Engineer: The starting design is a 63-residue minibinder: SEEEIRAAARYMEQQIANLIAQVRRAAEEDRRSGRASERLRRLQIAVLIAAHQLWLFKRFNLD
Its target is a PadR N-terminal domain-containing transcription regulator from Bacteroidota: MKELNKELMASSLAPIVLLILRGQESYGYQIIQELRDKTKGQLNVAEGTLYPVLKKMEAKEWIEGNWKKAESGRERRYYALTDKGKQELEQQYSQWNFINDLIHKLWNHPLSTSNSLLMTISQ

Here is the predicted structure of the unmutated complex.
């Protein structure tokens, strides 16, 4: 159960990282700050949680890292979306919109055919 | 490990199947009573959320 929660956190962070990097290239600490800032302090991700996610995203070629000097003068590994990462973001956004639209419909009333919902998610 | 990841996916699929069974039971209860229930609506939302979590999990770990 603890291993599942860790893997769920990792798979849930990846789309958010893609969104952050859509706007600008960034390095790990800066990504952590963006997560905190955009959620008004509610999402506080430790470096030990984020960096394995970044490594896996890089291995999937969704992002690429380059060593650069930050404004502080320190060497940081900056990440940017690849073309594959941009395509992945589009797919994840489309999937989220599909789910969100169904939830909005259910907010007003249950789906009239429970079997169609079961068919959609059983794929 | 890949084995652990695939086991986690199978576990998530099992939990979704359990939720779907609850949806079916709640829908049957609503039909028999002639009432639209909040329980059915909440269960349907839970299925959608769980299915999305599984989709993300597979996308990140298996694709």
How does the binder sit?

Analyst: All structures and binding effects here are computed, with a model scoring the interface, and none is measured. The binder's second helix makes most of the contacts, running from target Leu106 past Ile99 to a pocket by target Val53 and Trp62, which holds binder Phe60. The first helix touches target Leu4, Leu8 and Leu118.

Engineer: With that as the working design, what does p.Tyr11Phe/p.Gln44Arg do?

Analyst: It scores about level and is set aside. Binder residue 11 touches target Leu4 with or without its hydroxyl. Binder Arg44 keeps only target Leu106, losing glutamine's hydrogen bond to the target Leu111 backbone.

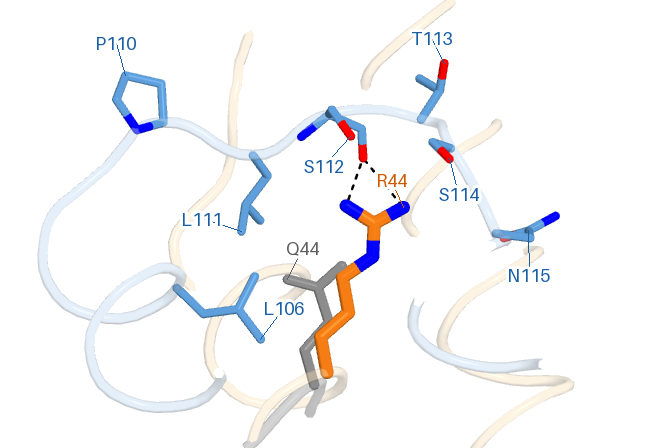
The p.Gln44Arg edit, old side chain gray and new orange, with target residues including Leu106 and Leu111 in blue. These views use one predicted model apiece and draw its polar contacts as dashes; a bond that most other predictions lack is treated as absent in the text.

Engineer: What about p.Ile20Leu/p.Arg59Met?

Analyst: That mutant is far inferior by the score. Binder Ile20 normally meets target Leu118, and binder Arg59 forms a salt bridge with target Glu88, which methionine cannot. The mutant has no reliable placement, so the cause is uncertain.

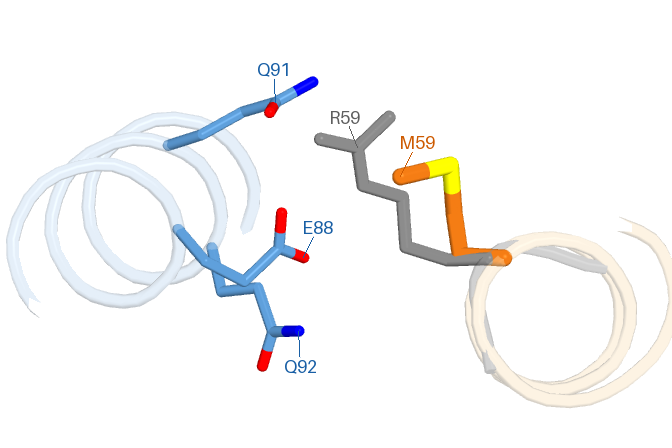
The p.Arg59Met edit beside target Glu88, Gln91 and Gln92.

Engineer: And p.Trp55Tyr/p.Asn61Phe?

Analyst: The pair is expected to help and joins the working design. Binder Tyr55 retains target Gln92 and Gln95. Binder Phe61 trades a hydrogen bond to target Lys56 for packing against target Glu7, Ser11 and Lys56. The ring may cover more surface, though either edit could be responsible.

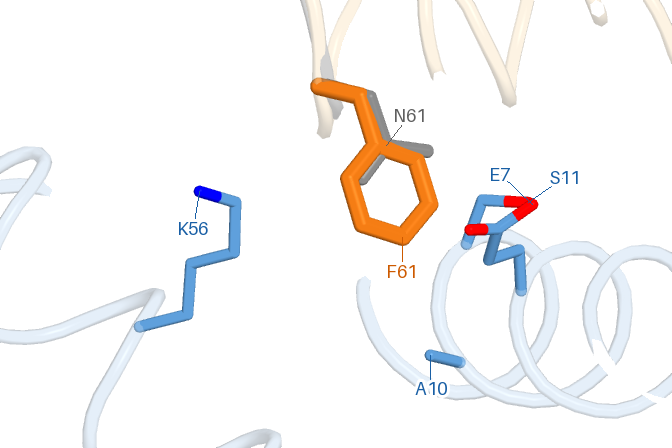
The p.Asn61Phe edit near target Glu7, Ser11 and Lys56.

Engineer: How does p.Ala8His/p.Lys58Arg fare?

Analyst: It is superior by the score, and both edits carry forward. Where alanine hardly reached, binder His8 rests against target Glu3 and Leu4 and hydrogen-bonds to target Glu7, plausibly suiting that acidic patch. Binder Arg58 makes no lasting contact.

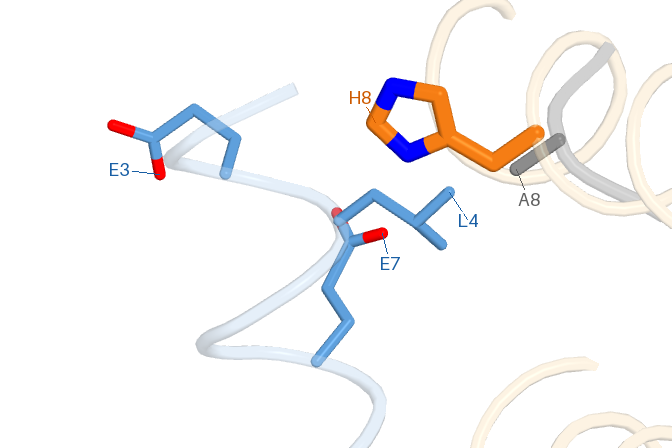
The p.Ala8His edit with target Glu3, Leu4 and Glu7.

Engineer: What comes of p.Ile20Trp/p.Val23Thr?

Analyst: The score is essentially unchanged, so the working design stands. Binder Trp20 keeps target Leu118 and adds target Ser122, but binder Thr23 has no steady partner and binder Ala51 loses target Ile121. These shifts may cancel.

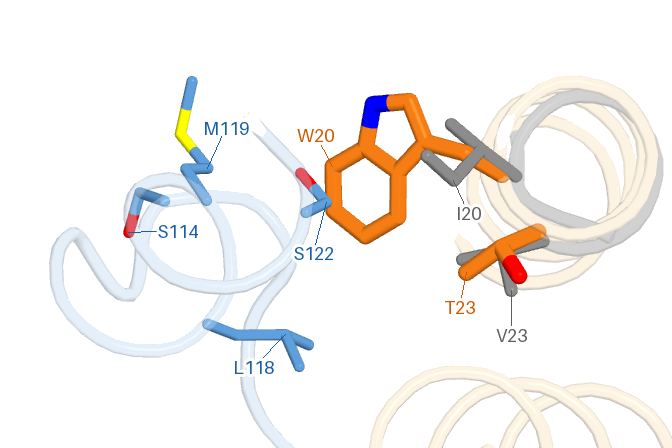
The p.Ile20Trp/p.Val23Thr edits near target Ser114, Leu118 and Ser122.

Engineer: And p.Gln44Leu/p.Gln53Leu?

Analyst: This mutant is superior by the score and becomes the working design. Binder Leu44 gives up the backbone hydrogen bond and lies among target Leu106, Leu111 and Ile121, a hydrophobic cluster that probably suits it. Binder Leu53 only grazes target Leu8, which glutamine packed against. Their separate effects are unknown.

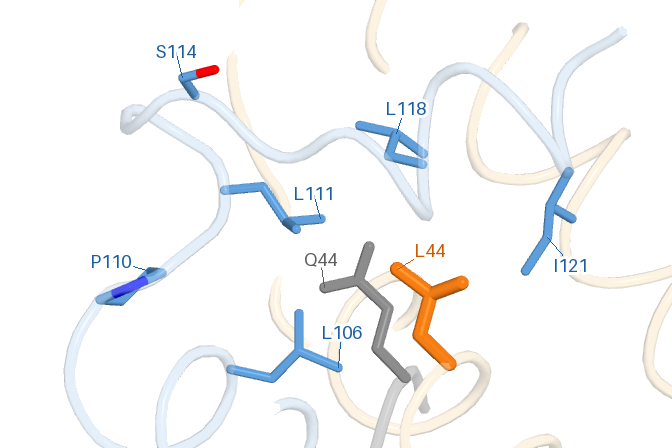
The p.Gln44Leu edit among target Leu106, Leu111 and Ile121.

Engineer: What about p.Val23Met/p.Phe60Ile?

Analyst: It is expected to hurt greatly, and no dependable pose emerges. In the working design, binder Val23 touches target Ile121, while binder Phe60 sits among target Ala10, Ala14, Val53 and Trp62. Isoleucine might underfill that pocket, or methionine might crowd its own site.

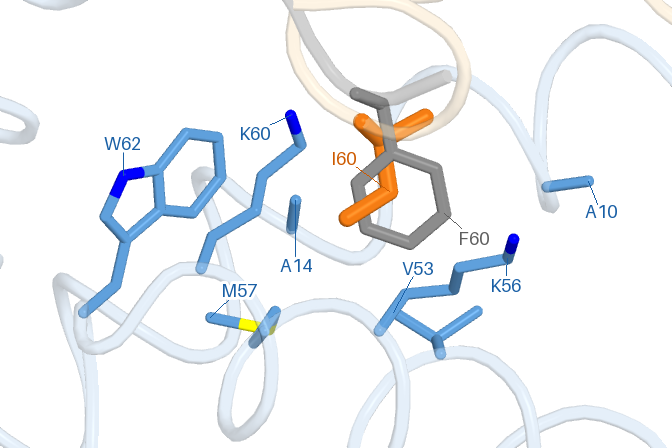
The p.Phe60Ile edit with target Ala14, Val53 and Trp62.

Engineer: How does p.His8Lys/p.Arg59Ser compare?

Analyst: By the score, it is far inferior. Binder Lys8 gains a salt bridge to target Glu7 but leaves target Glu3. Binder Ser59 replaces the salt bridge to target Glu88 with a hydrogen bond. The new charge pair apparently does not make up for the losses.

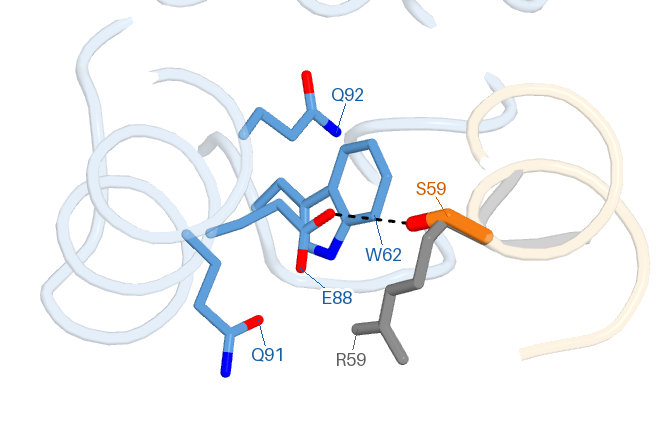
The p.Arg59Ser edit beside target Trp62 and Glu88.

Engineer: And p.Leu44Arg/p.Phe57His?

Analyst: These are expected to hurt. Binder Arg44 loses target Leu111 and Ile121, and binder His57 exchanges packing against target Leu4 and Glu7 for a hydrogen bond to that glutamate. Reduced hydrophobic contact is a likely explanation.

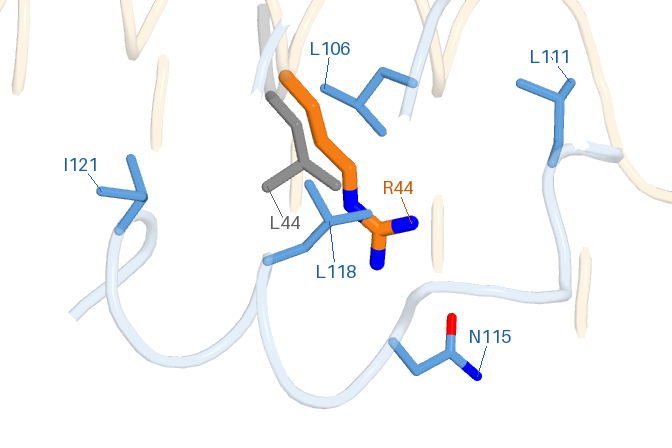
The p.Leu44Arg edit among target Leu106, Leu111 and Ile121.

Engineer: What does p.Phe57Val/p.Phe60His do?

Analyst: The mutant is far inferior by the score, with its position unresolved. Binder Val57 may be too short to reach target Leu4, and binder His60 too polar for the pocket, but both ideas are conjecture.

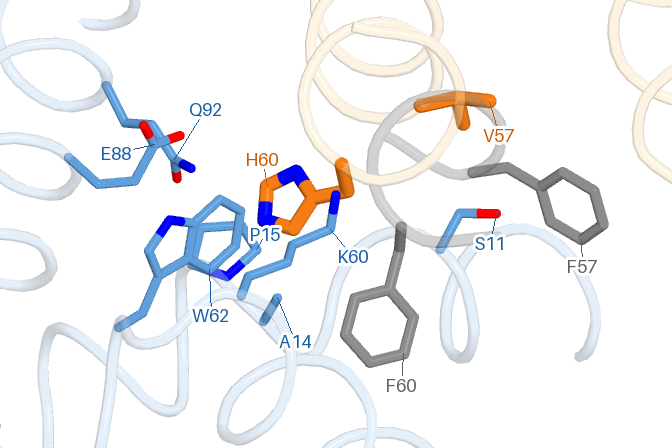
The p.Phe57Val/p.Phe60His edits with target Ser11, Ala14 and Trp62.

Engineer: What about p.Arg24Asn/p.Leu48Phe?

Analyst: It comes out inferior by the score. Binder Asn24 loses arginine's hydrogen bond to the target Gln123 backbone. Binder Phe48 gains target Leu106, Leu117 and Ile121 but leaves target Ile99, so wider contact need not mean a better fit.

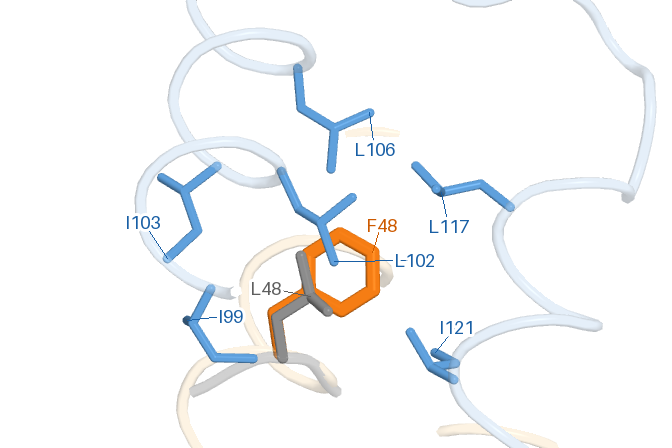
The p.Leu48Phe edit among target Ile99, Leu102, Ile103 and Ile121.

Engineer: And p.His8Lys/p.Tyr55Arg?

Analyst: That combination is expected to hurt. Binder Lys8 again pairs with target Glu7 and leaves target Glu3. Binder Arg55 merely brushes target Gln95 and Ile99, whereas tyrosine lay against target Gln92 and Gln95, which may prefer a flat ring.

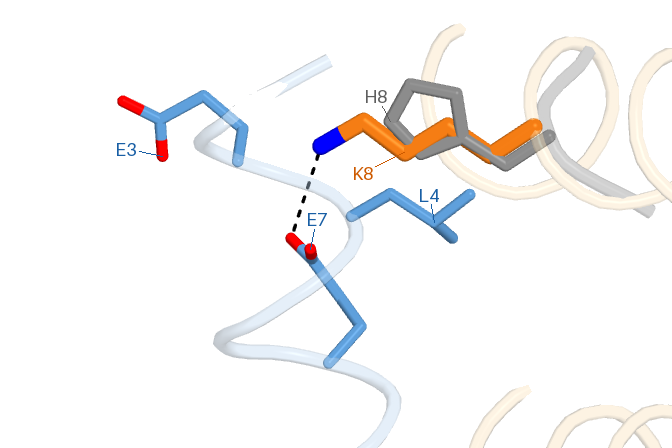
The p.His8Lys edit with target Glu3, Leu4 and Glu7.

Engineer: How does p.Phe57Met/p.Phe61Ile fare?

Analyst: The score rates it far inferior. Binder Met57 keeps target Leu4 and binder Ile61 keeps target Lys56, yet both lose target Glu7. Hydrophobicity alone seems unable to replace the two rings.

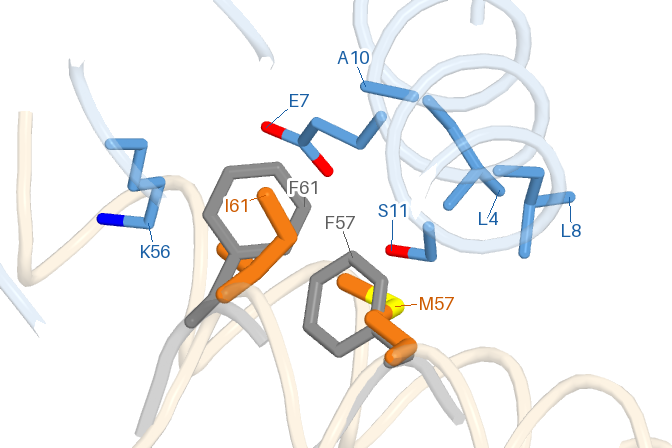
The p.Phe57Met/p.Phe61Ile edits near target Leu4, Glu7 and Lys56.

Engineer: What comes of p.Arg24Asn/p.Ile49Lys?

Analyst: It is expected to hurt badly. Binder Asn24 again lacks the bond to target Gln123, while binder residue 49 only skims target Ile103 before and after. A charge near that nonpolar surface could be costly, but the contacts do not explain so large a drop.

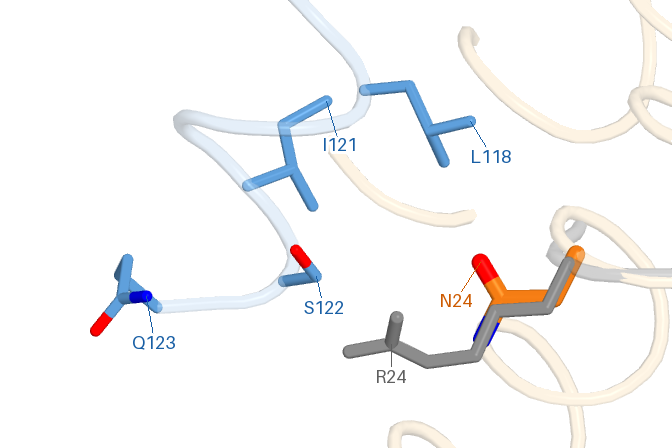
The p.Arg24Asn edit near target Ser122 and Gln123.

Engineer: And p.Leu56Phe/p.Arg59Leu?

Analyst: This mutant is far inferior by the score and cannot be placed with confidence. Binder Leu56 normally meets target Ser11 and Pro15, where a ring might crowd, and binder Leu59 has no charge to offer target Glu88.

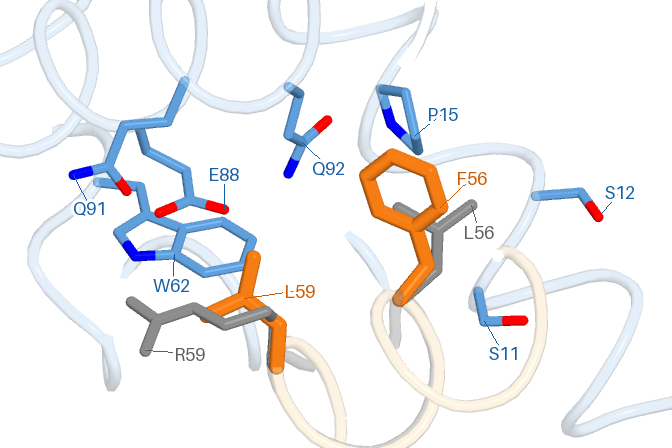
The p.Leu56Phe/p.Arg59Leu edits with target Ser11, Pro15 and Glu88.

Engineer: What about p.Ala36Arg/p.His52Leu?

Analyst: Together they are expected to hurt severely, leaving the pose in doubt. Binder Ala36, in the loop, normally touches target Leu111, and binder His52 lies against target Gln95, Trp96 and Ile99. A bulky charge at the former or a missing ring at the latter could disturb the fit.

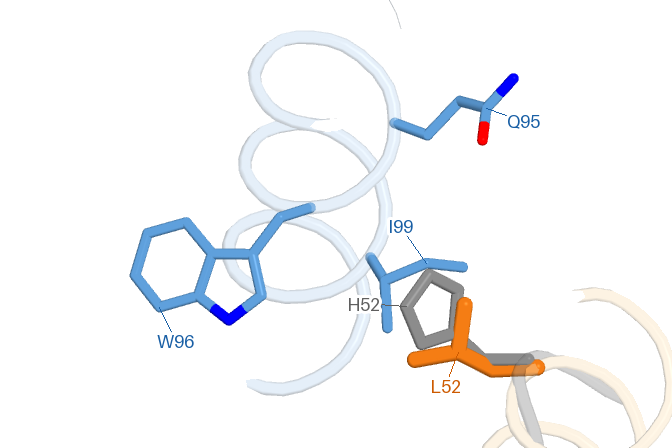
The p.His52Leu edit beside target Gln95, Trp96 and Ile99.

Engineer: And p.Arg24Ser/p.Ala36Val?

Analyst: It roughly ties and is not adopted. Binder Ser24 loses the bond to target Gln123, while binder Val36 keeps target Leu111 and adds target Ser112. That bond may be dispensable, or offset by the extra packing.

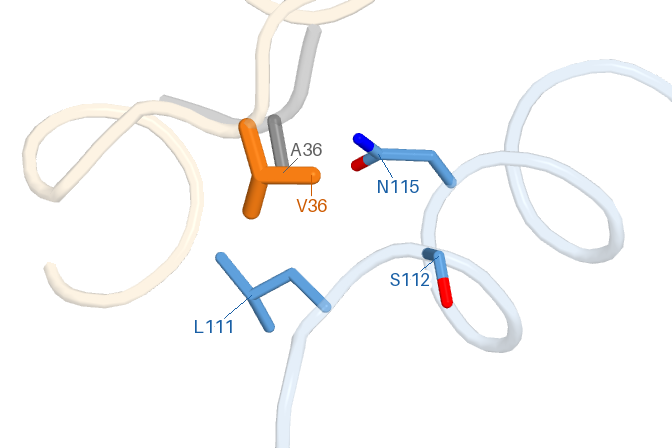
The p.Ala36Val edit near target Leu111 and Ser112.

Engineer: Which design is best overall?

Analyst: The one carrying p.Ala8His/p.Gln44Leu/p.Gln53Leu/p.Trp55Tyr/p.Lys58Arg/p.Asn61Phe. It is far superior to the start by the score, and its interface is confidently predicted: SEEEIRAHARYMEQQIANLIAQVRRAAEEDRRSGRASERLRRLLIAVLIAAHLLYLFRRFFLD

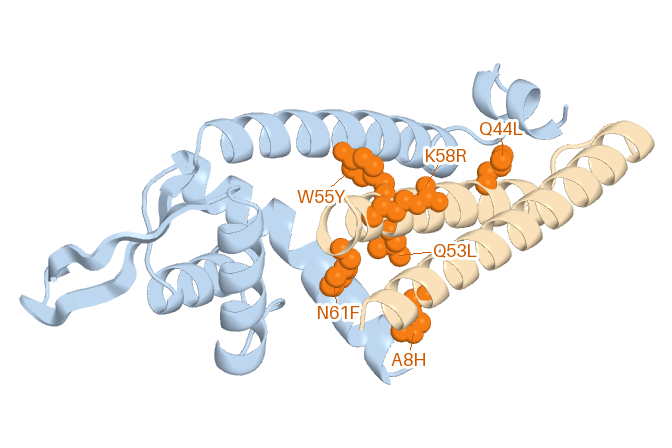
The final complex, with the target pale blue, the binder pale orange and changed side chains as orange spheres.

Engineer: What does this target want from a binder?

Analyst: Every edit comes paired, so preferences at single positions are inferences. The predictions favor aliphatic side chains at binder positions 44 and 48, against the hydrophobic surface around target Ile99, Leu106 and Ile121. They also favor rings on the binder: Phe60 in the pocket by target Trp62, His8, Phe57 and Phe61 around target Glu7, and His52 and Tyr55 near target Gln95. Binder Arg59 supplies a positive charge for target Glu88.

They disfavor mutants that remove that charge, swap those rings for non-aromatic side chains, or replace the phenylalanines with histidine. Added charge at binder positions 44 or 49 and extra bulk at 48 or 56 also look best avoided.